The target is a spore coat protein from Alicyclobacillaceae.

Target sequence: MQSHMQQLSHKELGYMADSLTNESILIKECLTLAQQTQIPAVHQLGTELAERHMQHYTHLISVLEQHQQMAPTQPQ

Starting nanobody, numbered sequentially along the chain: QVQLQESGGGLVQAGGSLRLSCAASGNISRNAPMGWYRQAPGKEREFVAAILLRDETFYADSVKGRFTISRDNAKNTVYLQMNSLKPEDTAVYYCASNPPDYWGQGTQVTVSS

Backbone model:
């Protein structure tokens, strides 16, 4: 028997919003690193880190979307 | 199982414009980050632009002010409007979804002087 999704608390929503903001900042900083360096290995690393943070951002959004769809308190 | 199809590449004179399109199909989240990368012969692939949820966008410094990324979620399509093109923009342009997970086949952009 599958359990029902729980609605996110106000506190959990706050932590997730802060996490989204942090991921967005890290994407920008990693891309800046990649573009400002003369060292190819650092360019590669900065790009890869930015991509990981984009994926984390997507995962966070997926959790928010899932819980809003299961027990919405606002439009989509 | 995501498929990405780029279109809109071609030959254009310096100072001109092109609009690239990337149609996405398959099991793709409308929230996934979408991006454009490019690779010139003999060079490594480099980041060009990305668009995330809430239309937050990121650009390489070399293209800021000239290129604009946008998306139409109803059509599952991402666009790259390229203005004020320079010969150094010559490359194969790749669409990516949730990079580095999914890539298109690429479309050639050639900017002649």
């Amino acid at each position: 028997m599958q359990s029902h999704m729980q609605q996110l608390s106000h506190k959990e929503l706050g932590y997730m919003a802060d996490s989204l903001t942090n991921e967005s900042i890290l994407i920008k900083e990693c891309l800046t690193l990649a573009q400002q360096t003369q060292i190819p290995a650092v360019h590669q690393l900065g790009t890869e880190l930015a991509e990981r943070h984009m994926q984390h951002y997507t995962h966070l959004i997926s959790v928010l979307e899932q819980h809003q769809q299961m027990a919405p308190t606002q439009p989509q | 199982q995501v498929q990405l199809q780029e279109s809109g590449g071609g030959l254009v004179q310096a100072g001109g414009s092109l609009r690239l399109s990337c149609a996405a199909s398959g099991n793709i989240s409308r929230n996934a980050p979408m991006g454009w990368y490019r690779q010139a012969p003999g060079k490594e692939r480099e980041f060009v632009a990305a668009i995330l949820l809430r239309d937050e966008t990121f650009y390489a410094d070399s293209v800021k002010g000239r290129f604009t990324i946008s998306r139409d979620n109803a059509k599952n399509t991402v666009y790259l409007q390229m203005n004020s093109l320079k010969p150094e923009d010559t490359a194969v342009y790749y669409c990516a979804s949730n990079p580095p997970d999914y890539w298109g086949q690429g479309t050639q952009v050639t900017v002649s002087s």

None of these binders has been made or assayed, so all structures and binding effects are computed predictions.

## Design 1: Asn98→Leu

The baseline, meaning the best design so far, is initially the starting nanobody. Its CDR3 residue Asn98 lies against target Gln55 and shares a backbone hydrogen bond with it. Relative to this baseline, Asn98→Leu is predicted to be highly detrimental to binding. The variant has no reliable placement on the target. In this sequence context, the polar contact with Gln55 may help hold CDR3 in place, and the substitution is not kept.

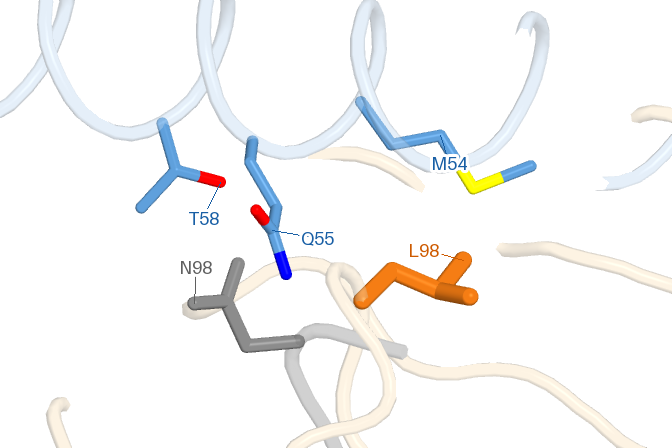
Asn98→Leu laid onto the baseline pose, with the old side chain in gray, the new one in orange and target Met54, Gln55 and Thr58 in blue. These views use one predicted model apiece and draw its polar contacts as dashes; the description keeps to bonds found in a majority of the models.

## Design 2: Pro99→Gln

Binder Pro99, in CDR3, rests against target Glu51 and makes a backbone hydrogen bond to Gln55. The Pro99→Gln variant is expected to bind the target far worse. No clear binding mode emerges. Proline restricts the backbone, so a flexible glutamine may loosen the turn that meets the target helix.

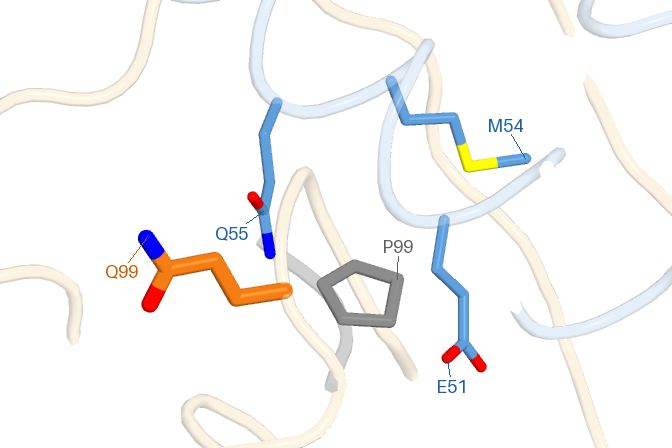
Pro99→Gln beside target Glu51, Met54 and Gln55.

## Design 3: Phe58→Leu

In the binder's CDR2, Phe58 covers target Ile27, Lys28 and Leu31. The predicted outcome of Phe58→Leu for target engagement is a large loss. The resulting complex is too uncertain to assign contacts. Leucine is still hydrophobic, but it probably cannot cover this stretch of helix as a broad, flat ring does.

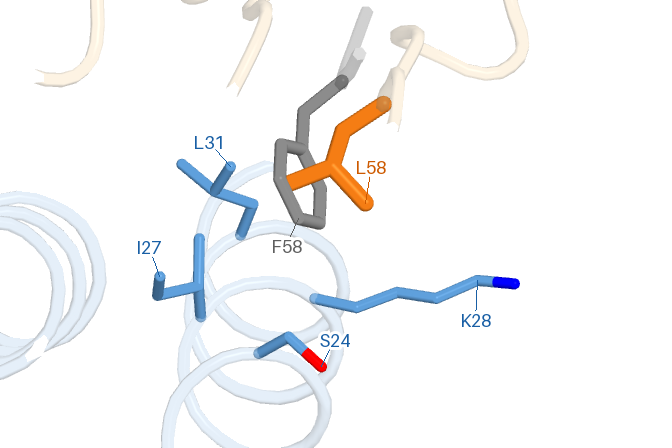
Phe58→Leu with target Ser24, Ile27, Lys28 and Leu31.

## Design 4: Leu52→Asn

Binder Leu52, also in CDR2, sits against target Tyr57. The Leu52→Asn variant is modelled as a much worse binder than the baseline, and it has no well-defined position on the target. Asparagine is close to leucine in size, but its amide is costly to bury without hydrogen-bond partners and likely makes a poor surface for the tyrosine ring.

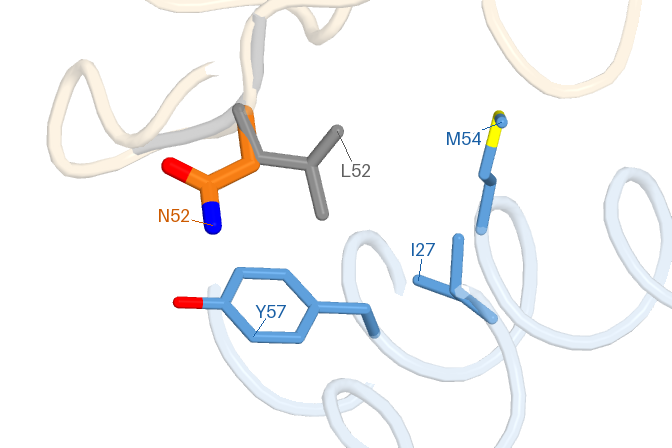
Leu52→Asn laid onto the baseline pose, near target Ile27, Met54 and Tyr57.

## Design 5: Phe58→Met

Methionine replaces the binder ring that contacts target Ile27, Lys28 and Leu31. Taken on its own, Phe58→Met appears in the prediction to disfavor binding, though less severely than leucine does. Its placement is also uncertain. A long, adaptable side chain may recover some of the ring's reach without supplying its rigid face.

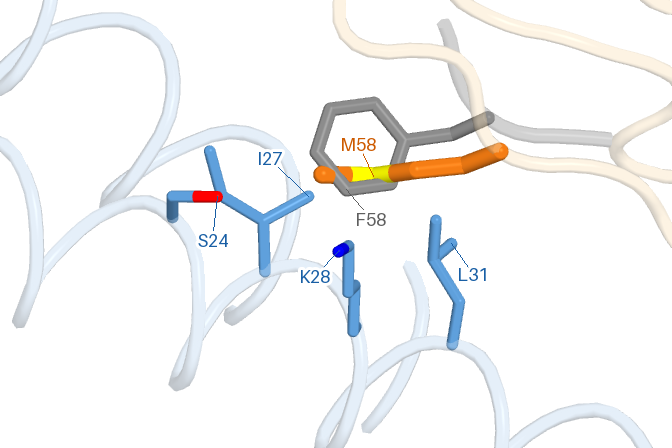
Phe58→Met alongside target Ser24, Ile27, Lys28 and Leu31.

## Design 6: Pro100→Ser

Pro100 in the binder's CDR3 leans on target Glu51. When Pro100→Ser is introduced into the baseline, predicted binding declines sharply. There is no dependable complex from which to read new contacts. Serine offers less nonpolar surface and allows more backbone motion, either of which could unsettle the loop.

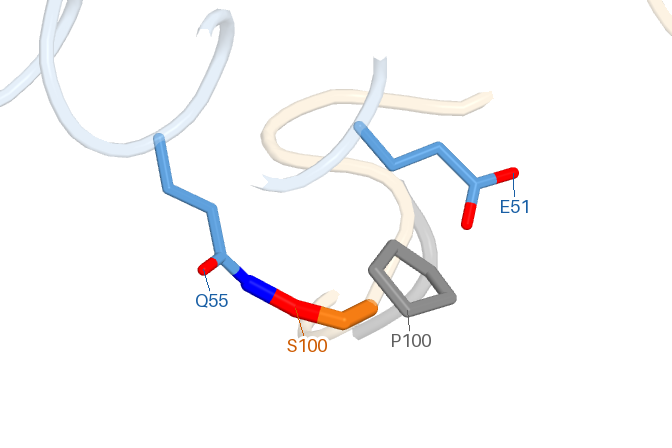
Pro100→Ser near target Glu51 and Gln55.

## Design 7: Pro100→Lys

This substitution puts a positive charge in place of the same binder proline, next to target Glu51. Compared with the baseline, Pro100→Lys is predicted to be strongly detrimental to binding. Lysine could in principle pair with the glutamate, but no settled pose supports such a salt bridge. A complementary charge seems unable to make up for the lost ring.

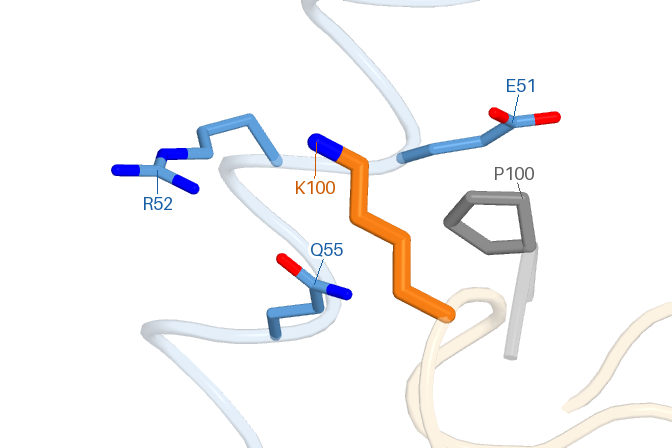
Pro100→Lys with target Glu51, Arg52 and Gln55.

## Design 8: Pro100→His

Histidine now takes the place of binder Pro100, opposite target Glu51. The Pro100→His variant is computed to bind much worse, and its orientation on the target is unresolved. Histidine's ring does not close onto the backbone as proline's does. Together with serine and lysine, it suggests that loop shape is what matters here.

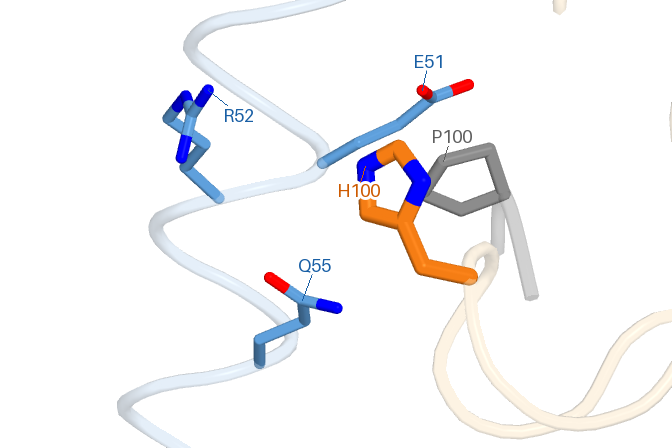
Pro100→His beside target Glu51, Arg52 and Gln55.

## Design 9: Leu52→Ser

A small hydroxyl-bearing side chain replaces the binder leucine that meets target Tyr57. For engagement of the target, the modelled result of Leu52→Ser is a heavy loss. The variant finds no convincing fit. Like asparagine, serine probably deprives the tyrosine of a nonpolar partner, and it may also leave a gap.

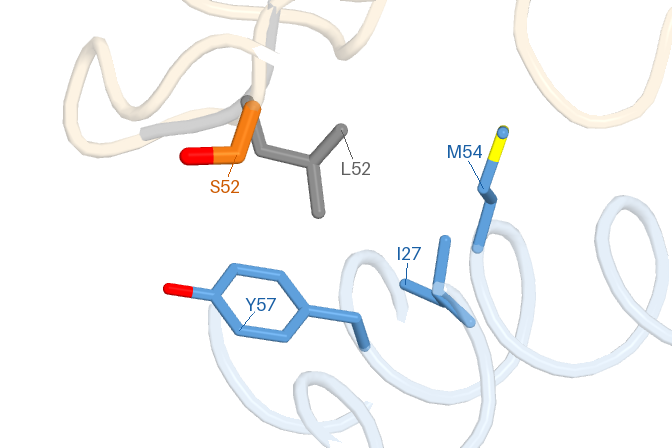
Leu52→Ser overlaid on the baseline pose, with target Ile27, Met54 and Tyr57.

## Design 10: Arg30→His

Binder Arg30 lies in CDR1 and has no persistent contact with the target. The Arg30→His variant is predicted to be about as good a binder as the baseline. Histidine makes no lasting contact either, which is consistent with a position that contributes little to the interface. The starting sequence remains the baseline.

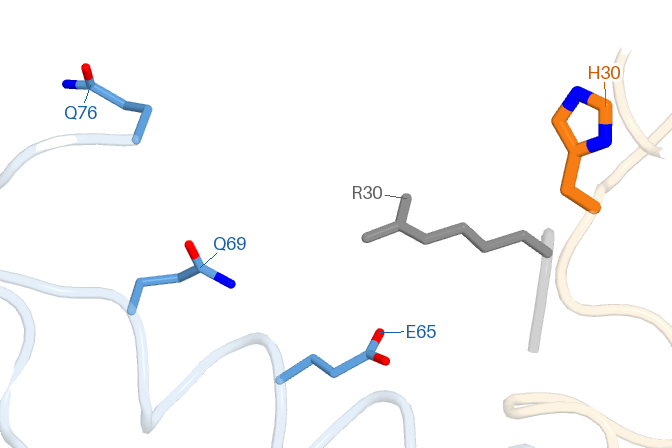
Arg30→His shown with target Glu65, Gln69 and Gln76.

## Design 11: Ala50→Lys

Ala50, in the binder's CDR2, touches target Met54. By itself, Ala50→Lys appears to disfavor predicted binding strongly. No trustworthy arrangement of the two proteins results. A space that suits a methyl group probably cannot accept a long, charged side chain, particularly beside a hydrophobic methionine.

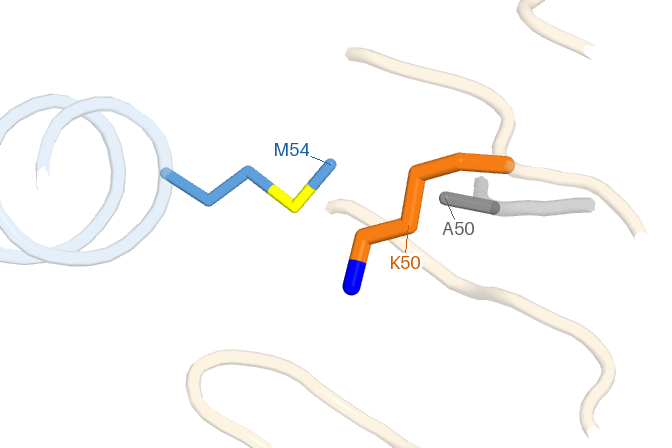
Ala50→Lys next to target Met54.

## Design 12: Arg54→Leu

Binder Arg54 belongs to CDR2 and does not consistently touch the target. When Arg54→Leu enters the baseline, predicted binding improves. Leucine has no regular target partner either, so direct contacts do not explain the gain. An indirect effect on local charge or loop conformation is possible. The substitution is carried forward into the new baseline.

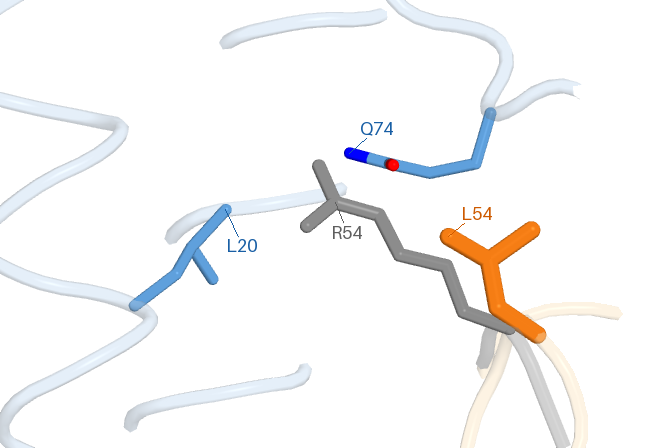
Arg54→Leu shown with target Leu20 and Gln74.

## Design 13: Asn98→Leu with Leu54 present

Binder Asn98 still contacts target Gln55 through packing and a backbone hydrogen bond. Relative to the baseline that now carries Leu54, Asn98→Leu is predicted to be highly beneficial for binding, and this design becomes the baseline.

The nanobody shifts on the target. Leu98 settles against target Met54 and forms a backbone hydrogen bond with Thr58. Binder Ser29 gains a hydrogen bond to target Glu65, and binder Pro33 moves from target Met54 to Tyr57 and Ile61. In exchange, binder Tyr37 loses its hydrogen bond to target Glu51, and binder Ala50 leaves Met54.

Leucine is a natural hydrophobic partner for methionine, yet the same substitution is a large predicted loss in design 1. The two variants differ only at binder position 54, so the benefit depends on Arg54→Leu, perhaps because that change makes the shifted pose accessible.

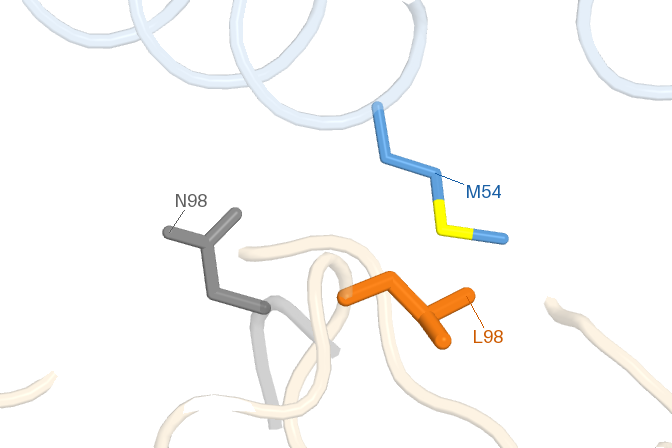
Asn98→Leu beside target Met54, with the previous binder laid onto the new pose.

## Design 14: Leu53→Arg

In the new baseline, binder Leu53 of CDR2 nestles among target Leu20, Tyr57, Ile61 and Met70, with a backbone hydrogen bond to Tyr57. The Leu53→Arg variant is expected to bind far less well. Its binding geometry is undetermined. This largely hydrophobic patch likely offers little to compensate for burying a charge.

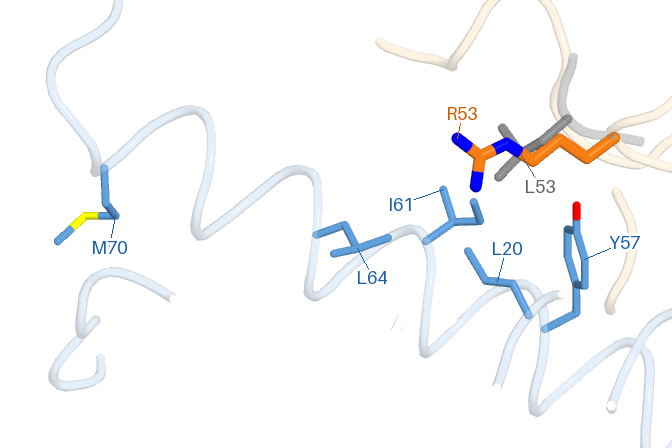
Leu53→Arg among target Leu20, Tyr57, Ile61, Leu64 and Met70.

## Design 15: Leu52→Met

Binder Leu52 retains its contact with target Tyr57 in the current pose. The computed outcome of Leu52→Met is a large loss of target engagement, with no credible pose to inspect. Since methionine is nonpolar, hydrophobicity alone seems insufficient. Read alongside asparagine and serine, the result points to a need for leucine's branched shape as well.

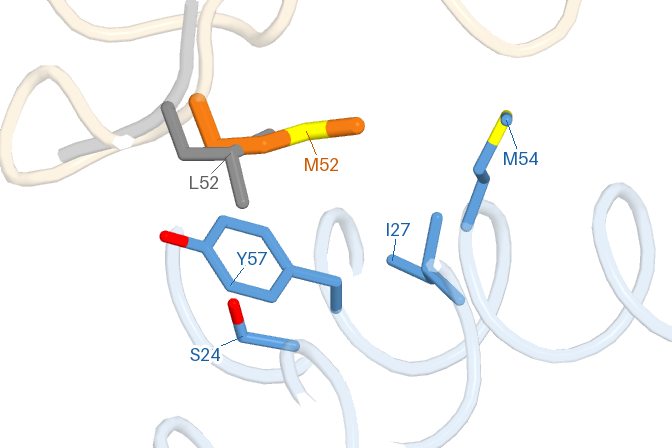
Leu52→Met with target Ser24, Ile27, Met54 and Tyr57.

## Design 16: Leu53→Glu

A negative charge replaces the binder leucine that contacts target Leu20, Tyr57, Ile61 and Met70. The Leu53→Glu variant is predicted to be a far weaker binder than the baseline.

The pose moves, leaving Glu53 against target Thr58 and Ile61, with a hydrogen bond to Thr58. Binder Tyr37 regains its hydrogen bond to target Glu51, while binder Phe47 and Ala50 meet target Met54. Binder Ser29 loses target Glu65, and binder Pro33 loses Tyr57 and Ile61. These changes partly undo the rearrangement in design 13. With either charge disfavored at position 53, the likely cost is lost nonpolar packing that the new contacts do not repay.

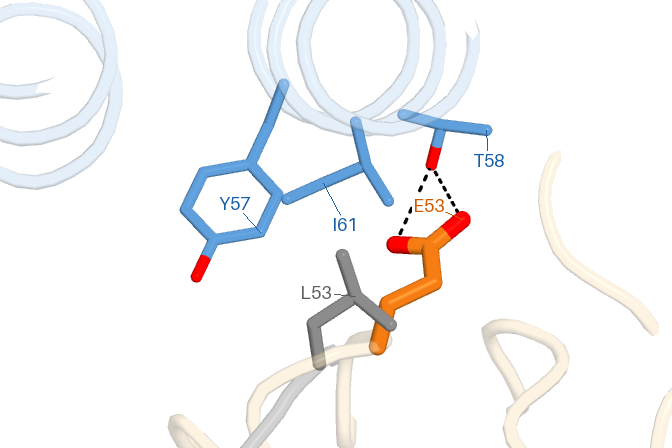
Leu53→Glu near target Tyr57, Thr58 and Ile61, with the previous binder laid onto the new pose.

## Design 17: Pro99→Ala

Binder Pro99 lies against target Met54 and Gln55 in the current baseline. In isolation, Pro99→Ala appears to weaken modelled binding greatly. The nanobody cannot be placed with any certainty. Small alanine and larger glutamine are both disfavored, each on its own baseline, so losing proline's constraint is a likelier cause than crowding.

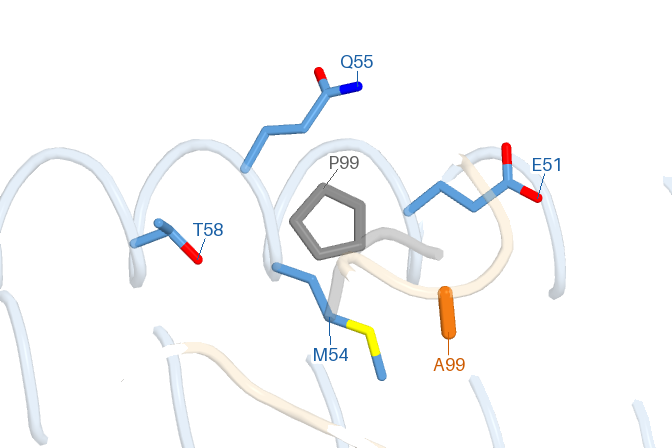
Pro99→Ala beside target Glu51, Met54, Gln55 and Thr58.

## Design 18: Pro100→Val

Binder Pro100 continues to touch target Glu51. With Pro100→Val in the baseline, predicted binding falls steeply, and no definite interface emerges. Valine roughly preserves proline's size and nonpolar character, which strengthens the inference that this position depends on backbone geometry.

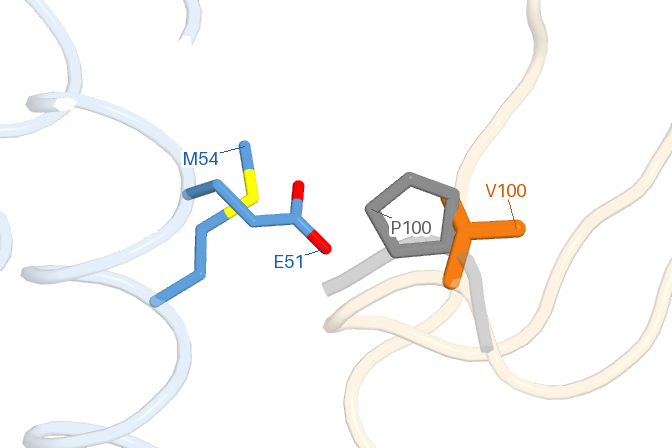
Pro100→Val near target Glu51 and Met54.

## Design 19: Phe58→Pro

The ring of binder Phe58 now rests on target Lys28 and Leu31. Relative to the baseline, Phe58→Pro is expected to be very detrimental to binding. Proline only grazes Lys28, and other contacts disappear: binder Pro33 with target Ile61, binder Leu53 with target Leu20, and binder Glu56 with target Lys28. Removing the aromatic surface probably costs packing directly, while proline may also distort the strand that supports CDR2.

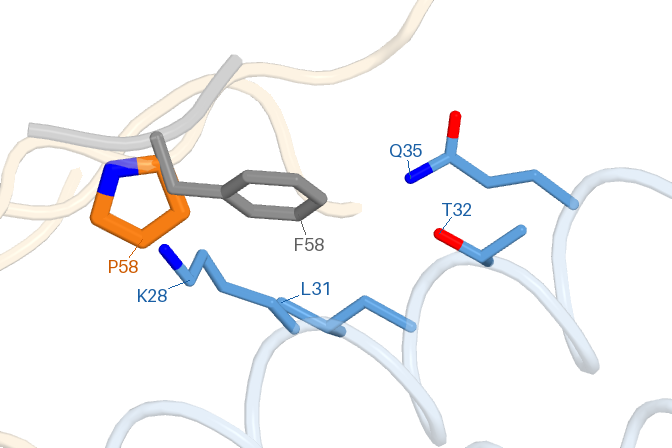
Phe58→Pro with target Lys28, Leu31, Thr32 and Gln35.

## The resulting design and the target's preferences

The best design overall is design 13, Arg54→Leu/Asn98→Leu. It is predicted to bind far better than the starting nanobody, and its interface is modelled with confidence.

Final sequence: QVQLQESGGGLVQAGGSLRLSCAASGNISRNAPMGWYRQAPGKEREFVAAILLLDETFYADSVKGRFTISRDNAKNTVYLQMNSLKPEDTAVYYCASLPPDYWGQGTQVTVSS

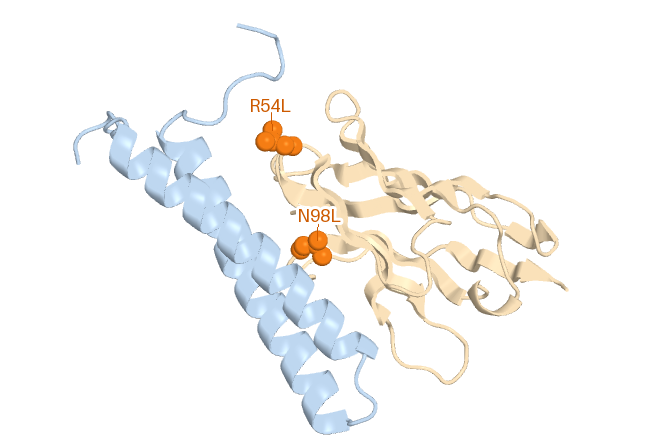
The whole final complex, with the target in pale blue, the binder in pale orange and the side chains from Arg54→Leu/Asn98→Leu as orange spheres.

The predictions favor a binder that lays closely fitted nonpolar side chains across the target's helices. In CDR2, that means Leu52 against target Tyr57, Leu53 in the patch formed by target Leu20, Tyr57, Ile61 and Met70, and aromatic Phe58 over target Lys28 and Leu31. In CDR3, they favor rigid Pro99 and Pro100 along target Glu51, Met54 and Gln55. They also favor Leu98 against target Met54 when binder position 54 is leucine rather than arginine, so the two substitutions belong together.

Polar contacts surround this core in the model. Binder Ser29 and Asn31 hydrogen-bond to target Glu65, binder Glu56 forms a salt bridge with target Lys28, and framework Asp61 bonds to target Gln35 and Gln36. Binder Pro33 adds packing against target Tyr57 and Ile61, as framework Phe47 does against target Leu31. None of these binder positions is varied, so their individual importance is unknown.

The predictions argue against charge at binder position 53, polar or unbranched replacements for Leu52, loss of the ring at 58, and replacement of either CDR3 proline. Lysine at position 50 is also disfavored, at least in the starting sequence. Overall, they favor keeping both the shape and the nonpolar character of these contacts, since even mild hydrophobic swaps at binder positions 52, 58 and 100 reduce predicted binding.